The target is a bacterial PIN domain-containing protein, with this sequence: MKIPVIDGSNYFKGMLLLVRKDNKISEPEHVIITRIGKALGFEKGFIEDAINEIIGNKYISEEPPVFSSNELAEKFIKDGLVLASSDKQIHPHEEEWLLTVAAVNKIESSWYFNEKKSLLQMKCHTIHLDADDLDVRY

The starting design is a helical minibinder of 82 residues: VSLRLVLWFLFHEFLNKASPETLRELQENSSVFKRIFNLAMAADEDEDIDEEEIAGFSPPARRFLREMRRRAREVRDEVRRQ

Folding the sequences together gives this model.
């Protein structure tokens, strides 16, 4: 799926703000968000700086991302559910963030809860990230 | 505090509030978009977007780019004071 640079940047920003909600980034979250950043074409050093500095950074706007298509917003939320559930449960502040992103992208909350249910019922330990299907148009 | 990260978030704040017309002009001229992104990311660079580089944009888009440049300079100065 080809996407504009602004959507790719909003995707990564949205993921950083998601993991920030818990005031700590776990090792599984670190692995997944690094993988997302690389799939979006961000430079390795920038990804590490972003992960290390997101918590407590007072210069960062918490505006939820608005994507150019519903399909992209749905991919973001699915990857966000994978990321948020990586330490075995979805924290209420992370769920609130994902529901906020769904709302500003005009995605029904019923769709969100169906996707959450589907993810939590999965028995496979290998999870596909939708970010791997994205091709940021530079 | 990483200046690159702060400028990157400022850049996103501006783009998320840009008019649809301004966004289309930026997306159609991806080389200028990449340069703006690189300037925002260049914490130690004294480079700035030159008026000649944005001359091909519409007057509303040029005003938008000048305001983003002005705000990036303010943020850079604020972060460097800390």
């Amino acid at each position: 799926m080809k996407i504009p640079v602004i959507d790719g940047s909003n995707y990564f920003k949205g993921m950083l703000l998601l993991v920030r909600k818990d005031n700590k980034i776990s090792e599984p979250e670190h692995v997944i968000i690094t993988r997302i950043g690389k799939a979006l074409g961000f430079e390795k050093g920038f990804i590490e700086d972003a992960i290390n500095e997101i918590i407590g950074n007072k210069y960062i706007s918490e505006e939820p991302p608005v994507f150019s298509s519903n399909e992209l917003a749905e991919k973001f939320i699915k990857d966000g559910l994978v990321l948020a559930s990586s330490d075995k449960q979805i924290h209420p502040h992370e769920e609130e963030w994902l529901l906020t992103v769904a709302a500003v992208n005009k995605i029904e909350s019923s769709w969100y809860f169906n996707e959450k249910k589907s993810l939590l019922q999965m028995k496979c330990h290998t999870i596909h990230l939708d970010a791997d299907d994205l091709d940021v148009r530079y | 505090v990483s200046l690159r990260l702060v400028l990157w978030f400022l850049f996103h704040e501006f783009l998320n509030k840009a008019s649809p017309e301004t966004l289309r002009e930026l997306q159609e001229n991806s080389s200028v978009f990449k340069r703006i992104f690189n300037l925002a990311m260049a914490a130690d660079e004294d480079e700035d977007i030159d008026e000649e580089e944005i001359a091909g944009f519409s007057p509303p888009a040029r005003r938008f780019l000048r305001e983003m440049r002005r705000r990036a300079r303010e943020v850079r100065d604020e972060v460097r004071r800390q």

All structures and binding effects here are computed predictions, and none has been measured.

The binder's first helix lays W8 among the target's S9, F12, K13, L16, F42 and F46. Along that helix, R4 pairs with the target's D49, L5 rests against A50 and E53, and H12 hydrogen-bonds to S9. The binder's third helix meets the target's V5, F42, F46 and Y138, while its last residue, Q82, reaches Y59. Every swap is made in the binder, on the running best.

Is the R4Y variant worth pursuing? No, it is predicted to bind worse. The arginine lies against the target's F46 and forms a salt bridge with D49. With tyrosine, no reliable pose emerges, plausibly because a neutral ring cannot replace that charge pairing.

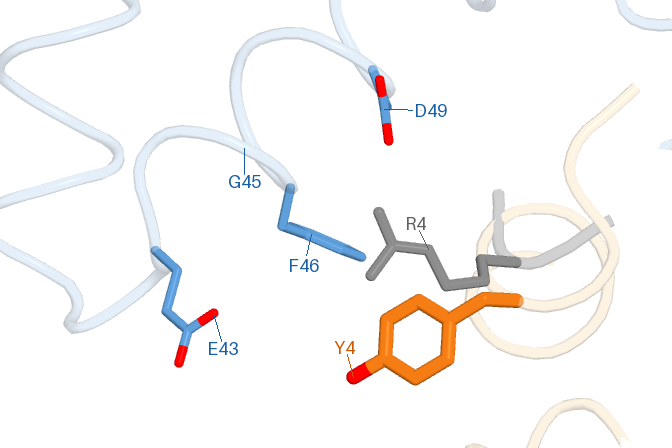
R4Y near the target's E43, F46 and D49, with the old side chain gray, the new one orange and target residues blue. Dashes in these pictures mark polar contacts in a single prediction; a bond that most other predictions lack is treated as absent in the text.

Do W8M, F9W and F33M together help or hurt? They hurt predicted binding. The candidate gives up the tryptophan's broad contact, enlarges a ring beside the target's K13 and I60, and replaces another beside V5. Its placement becomes uncertain, and no single swap can be blamed.

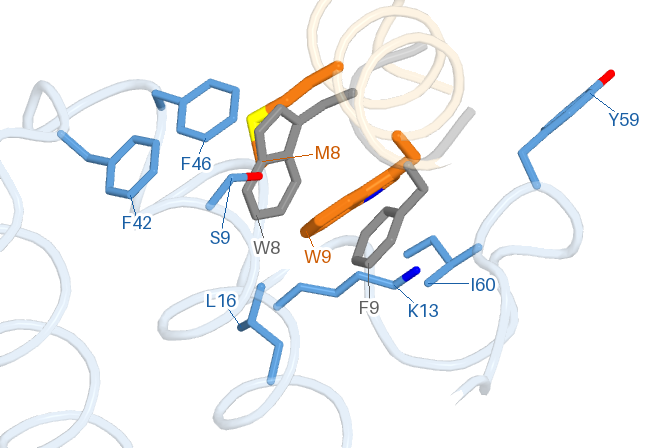
W8M and F9W with the target's K13, L16, F42, F46 and I60.

Say we engineer W8F alone into the binder. Gain, loss, or no real change? A predicted loss, with no dependable pose. Phenylalanine is aromatic, but it is smaller than tryptophan and cannot donate a hydrogen bond. Either could matter between the target's polar S9 and its nonpolar F42 and F46.

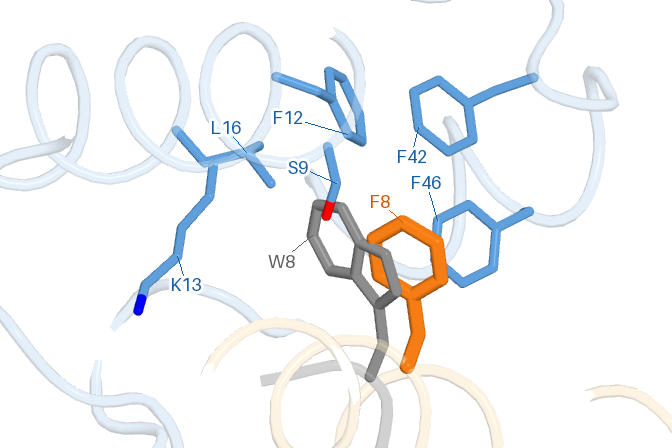
W8F among the target's S9, F12, K13, L16, F42 and F46.

Is a candidate with S2N, S30P and F33M worth pursuing? Not for predicted binding, which stays about the same. Position 2 trades a backbone hydrogen bond to the target's E53 for a hydrogen bond to D49. Proline loses a faint contact with the target's Y138, and methionine only grazes V5. The running best is still the start.

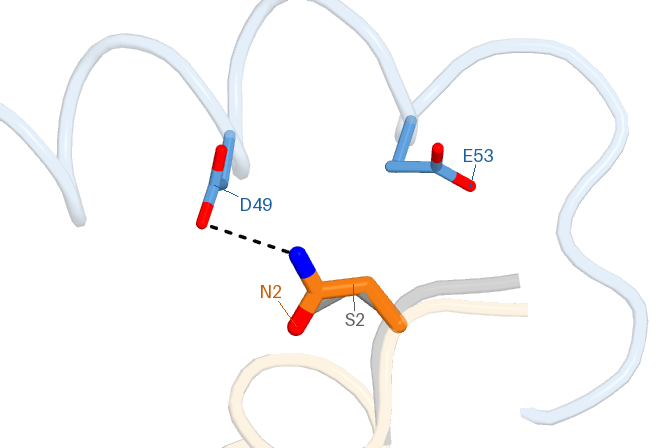
S2N beside the target's D49 and E53.

Do H12V, S19P and K34R help or hurt? They help predicted binding greatly, and all three enter the running best. Histidine touches the target's S9, N10 and K13, whereas valine keeps just S9, without the hydrogen bond. Position 19 has no lasting contact either way, and R34 only brushes the target's Y138. Elsewhere, the binder's E13 gains a salt bridge to the target's K13. A smaller residue at 12 may let the helix settle closer, though the credit belongs to the group.

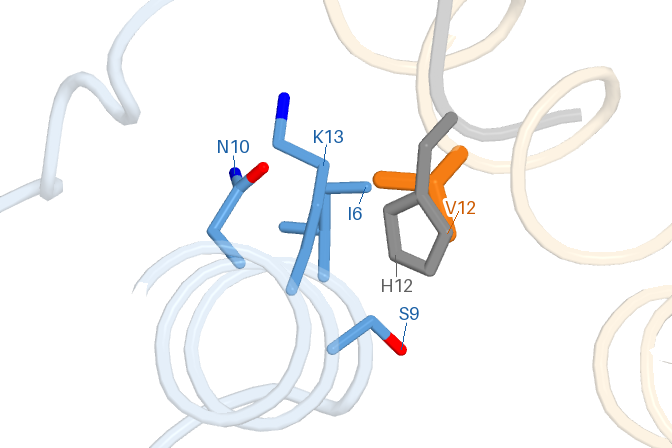
H12V with the target's I6, S9, N10 and K13.

Say we introduce V6I, V12N and N16K. Gain, loss, or no real change? A large predicted loss, without a trustworthy pose. The swaps add bulk beside the target's Y59, put a polar group against S9, and replace an asparagine that touches I6 and hydrogen-bonds to N10. Any of these could be responsible.

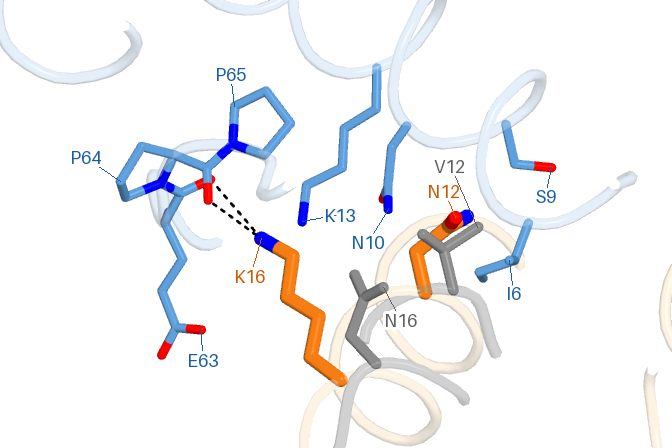
V12N and N16K near the target's I6, S9, N10 and K13.

Is the W8Y and F37L variant worth pursuing? Not for binding, which is predicted to be about level, so neither swap stays. Tyrosine keeps the target's F42 and F46, loses F12 and K13, and hydrogen-bonds to S9. Leucine preserves the contact with the target's V5. The hydroxyl may explain why tyrosine is tolerated where phenylalanine is not, although the surrounding sequences differ too.

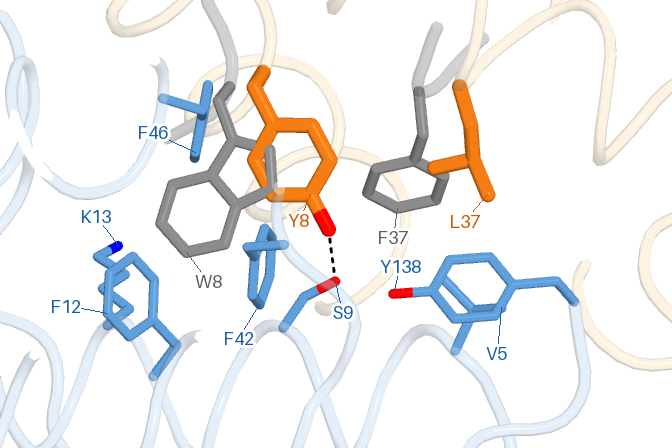
W8Y and F37L with the target's V5, S9, F42 and F46.

Do E13M, E78L and Q82E help or hurt? They hurt badly in the prediction. Methionine forfeits the salt bridge to the target's K13. L78 still touches the target's Y59, and E82 keeps the hydrogen bond to Y59 while adding a salt bridge to K58. The lost K13 pairing is a reasonable suspect, but it is not tested alone.

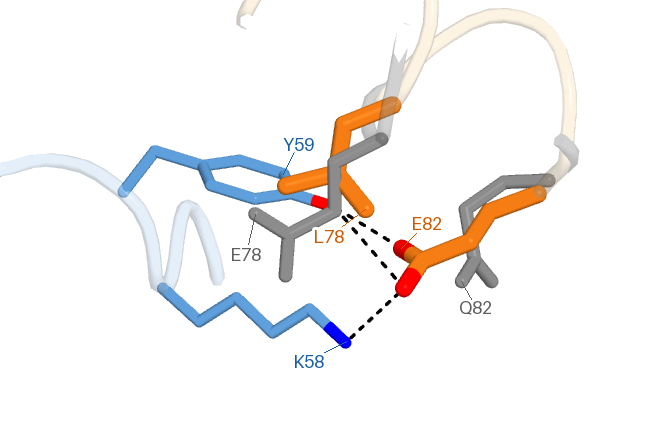
E78L and Q82E beside the target's K58 and Y59.

Say we make F9L. Gain, loss, or no real change? A predicted gain, and it joins the running best. Phenylalanine spreads across the target's K13, L16, L17, I54 and I60, while leucine settles against Y59 and I60. The binder's R4 gains a salt bridge to the target's E43, and S2 hydrogen-bonds to D49. The smaller side chain seems to let the whole helix sit better, despite touching less itself.

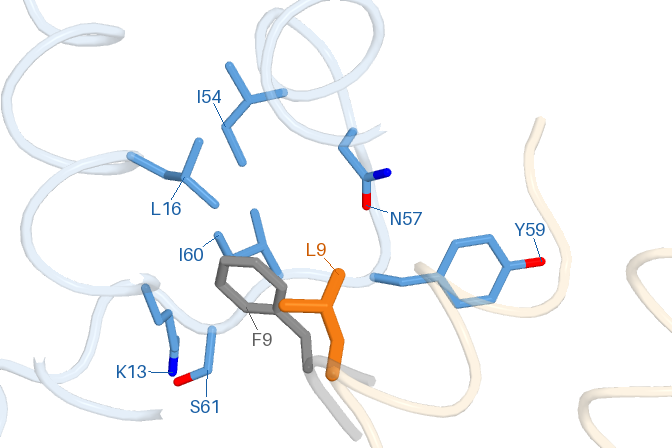
F9L with the target's K13, L16, I54, Y59 and I60.

Is V12W worth pursuing? No, it is predicted to bind far worse. Valine sits lightly against the target's I6, S9, N10 and K13, and with tryptophan the complex has no convincing arrangement. Those light contacts probably mark a space too shallow for a double ring.

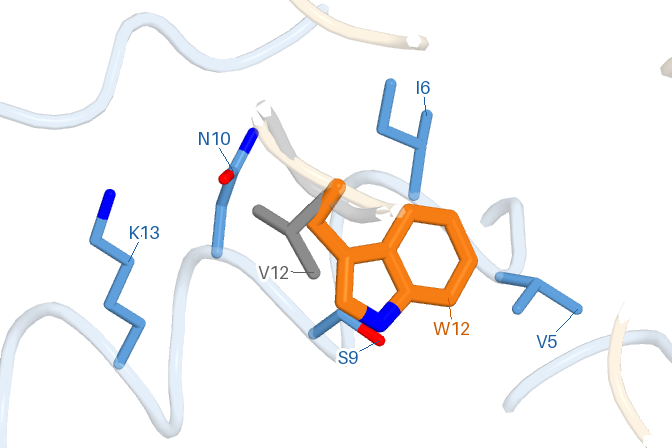
V12W near the target's I6, S9, N10 and K13.

Do L5W and V79F help or hurt? They hurt predicted binding severely. Tryptophan keeps leucine's contacts with the target's F46, A50 and E53 and adds L16 and I60, while position 79 still just skims Y59. However, the binder loses hydrogen bonds from S2 to the target's D49 and from W8 to S9. The large ring may displace the helix, though V79F could contribute.

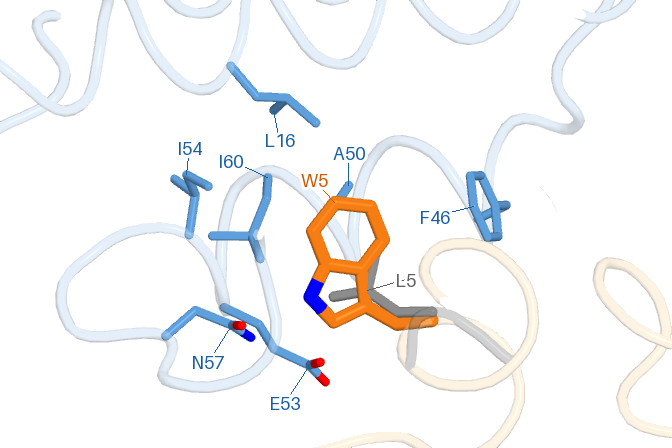
L5W among the target's L16, F46, A50, E53 and I60.

Say we put in F14K. Gain, loss, or no real change? No real change is predicted, and the swap is left behind. Neither side chain makes lasting contact with the target, which is probably why such different chemistry matters so little.

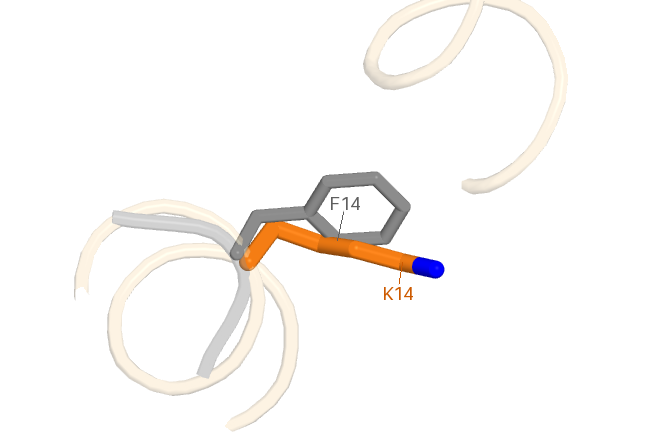
F14K, with no target residue close enough to be drawn.

Is Q82Y worth pursuing? No, its predicted binding is weaker. Glutamine hydrogen-bonds to the target's Y59, whereas tyrosine finds no stable contact. A flexible polar side chain appears better able to reach that partner from the end of the chain.

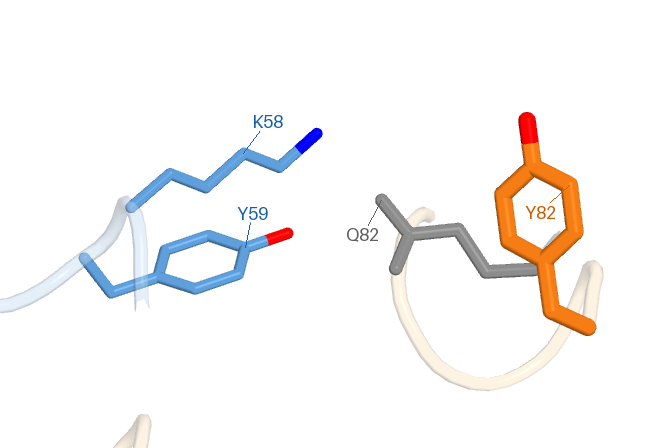
Q82Y near the target's K58 and Y59.

Do L5F and E28R help or hurt? They help predicted binding, and both are carried forward. Phenylalanine retains the target's F46, A50 and E53 and reaches L16, which the binder's W8 lets go. Position 28 stays clear of the target. A single ring may fill this hollow without tryptophan's crowding, but the charge reversal at 28 could also play a part.

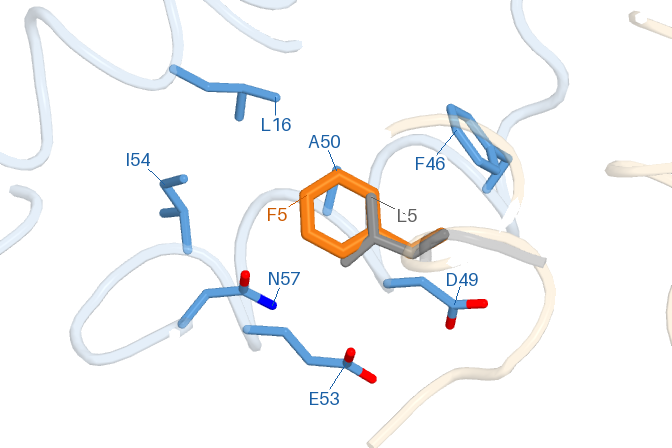
L5F among the target's L16, F46, A50 and E53.

Say we engineer in S2H. Gain, loss, or no real change? A predicted loss. Serine hydrogen-bonds to the target's D49 and, through its backbone, to E53. Histidine adds contact with E53 but abandons D49. Since asparagine also reaches D49 and is tolerated in its candidate, a small polar residue may suit this spot.

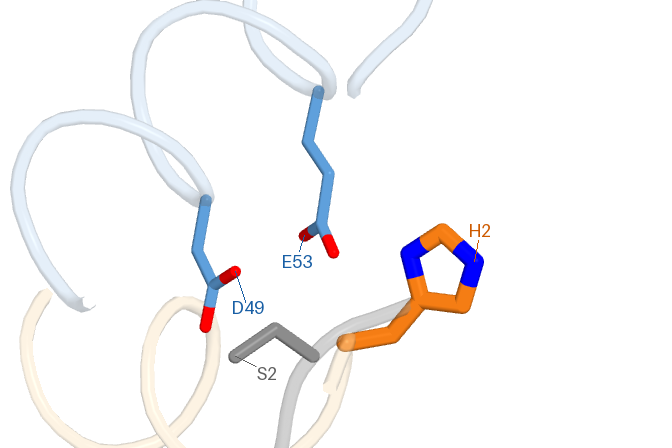
S2H beside the target's D49 and E53.

Is a candidate with V1Q, K17A and M41A worth pursuing? No, it is predicted to bind worse. Glutamine gains a hydrogen bond to the target's N57, but the alanines give up a faint contact with E63 and methionine's nonpolar contact with F46. Uncovering F46 is a plausible cost, though the swaps cannot be separated.

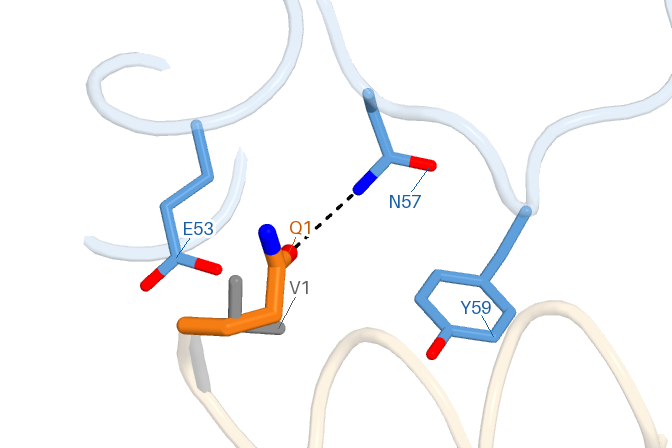
V1Q near the target's E53, N57 and Y59.

Do V1Q, S30P and F33M help or hurt? They help predicted binding, and all three are kept. Proline now rests against the target's Y138, and methionine trades firmer contact with V5 for a light touch on both V5 and Y138. Glutamine, like valine, merely grazes the target's E53. Each swap has appeared in a candidate that brings no gain, so context seems to matter, and these modest contacts do not fully explain the result.

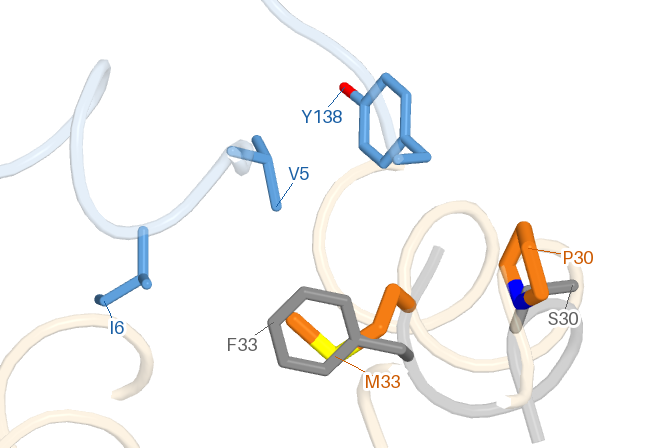
S30P and F33M with the target's V5, I6 and Y138.

This candidate is the best overall, with a confidently modelled interface and far better predicted binding than the start. It carries V1Q, L5F, F9L, H12V, S19P, E28R, S30P, F33M and K34R: QSLRFVLWLLFVEFLNKAPPETLRELQRNPSVMRRIFNLAMAADEDEDIDEEEIAGFSPPARRFLREMRRRAREVRDEVRRQ

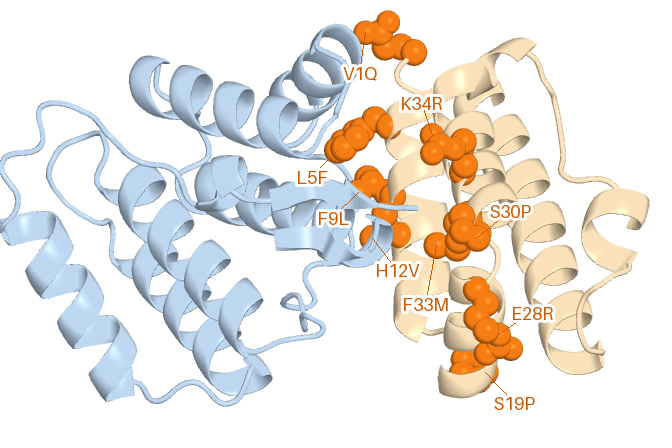
The final complex, with the target pale blue, the binder pale orange and side chains that differ from the start as orange spheres.

So what does this target want? The predictions favor a first helix whose side chains are sized to their sites. That means phenylalanine at binder position 5 against the target's L16, F46 and A50, and tryptophan at 8 against F12, F42 and F46, with tyrosine a possible substitute. It also means leucine at 9 against the target's Y59 and I60, and a compact valine at 12 against S9.

Around that core, the predictions favor arginine at binder position 4 for the target's E43 and D49, a small polar residue at 2, and glutamine at 82. With less certainty, they support keeping the binder's E13 and N16 as polar partners for the target's K13 and N10, M41 over the target's F46, and P30 against its Y138. They disfavor tyrosine at 4 or 82, histidine at 2, phenylalanine at 8, and tryptophan at 12 and possibly at 5. On this surface, a side chain that touches more of the target is not necessarily predicted to bind better.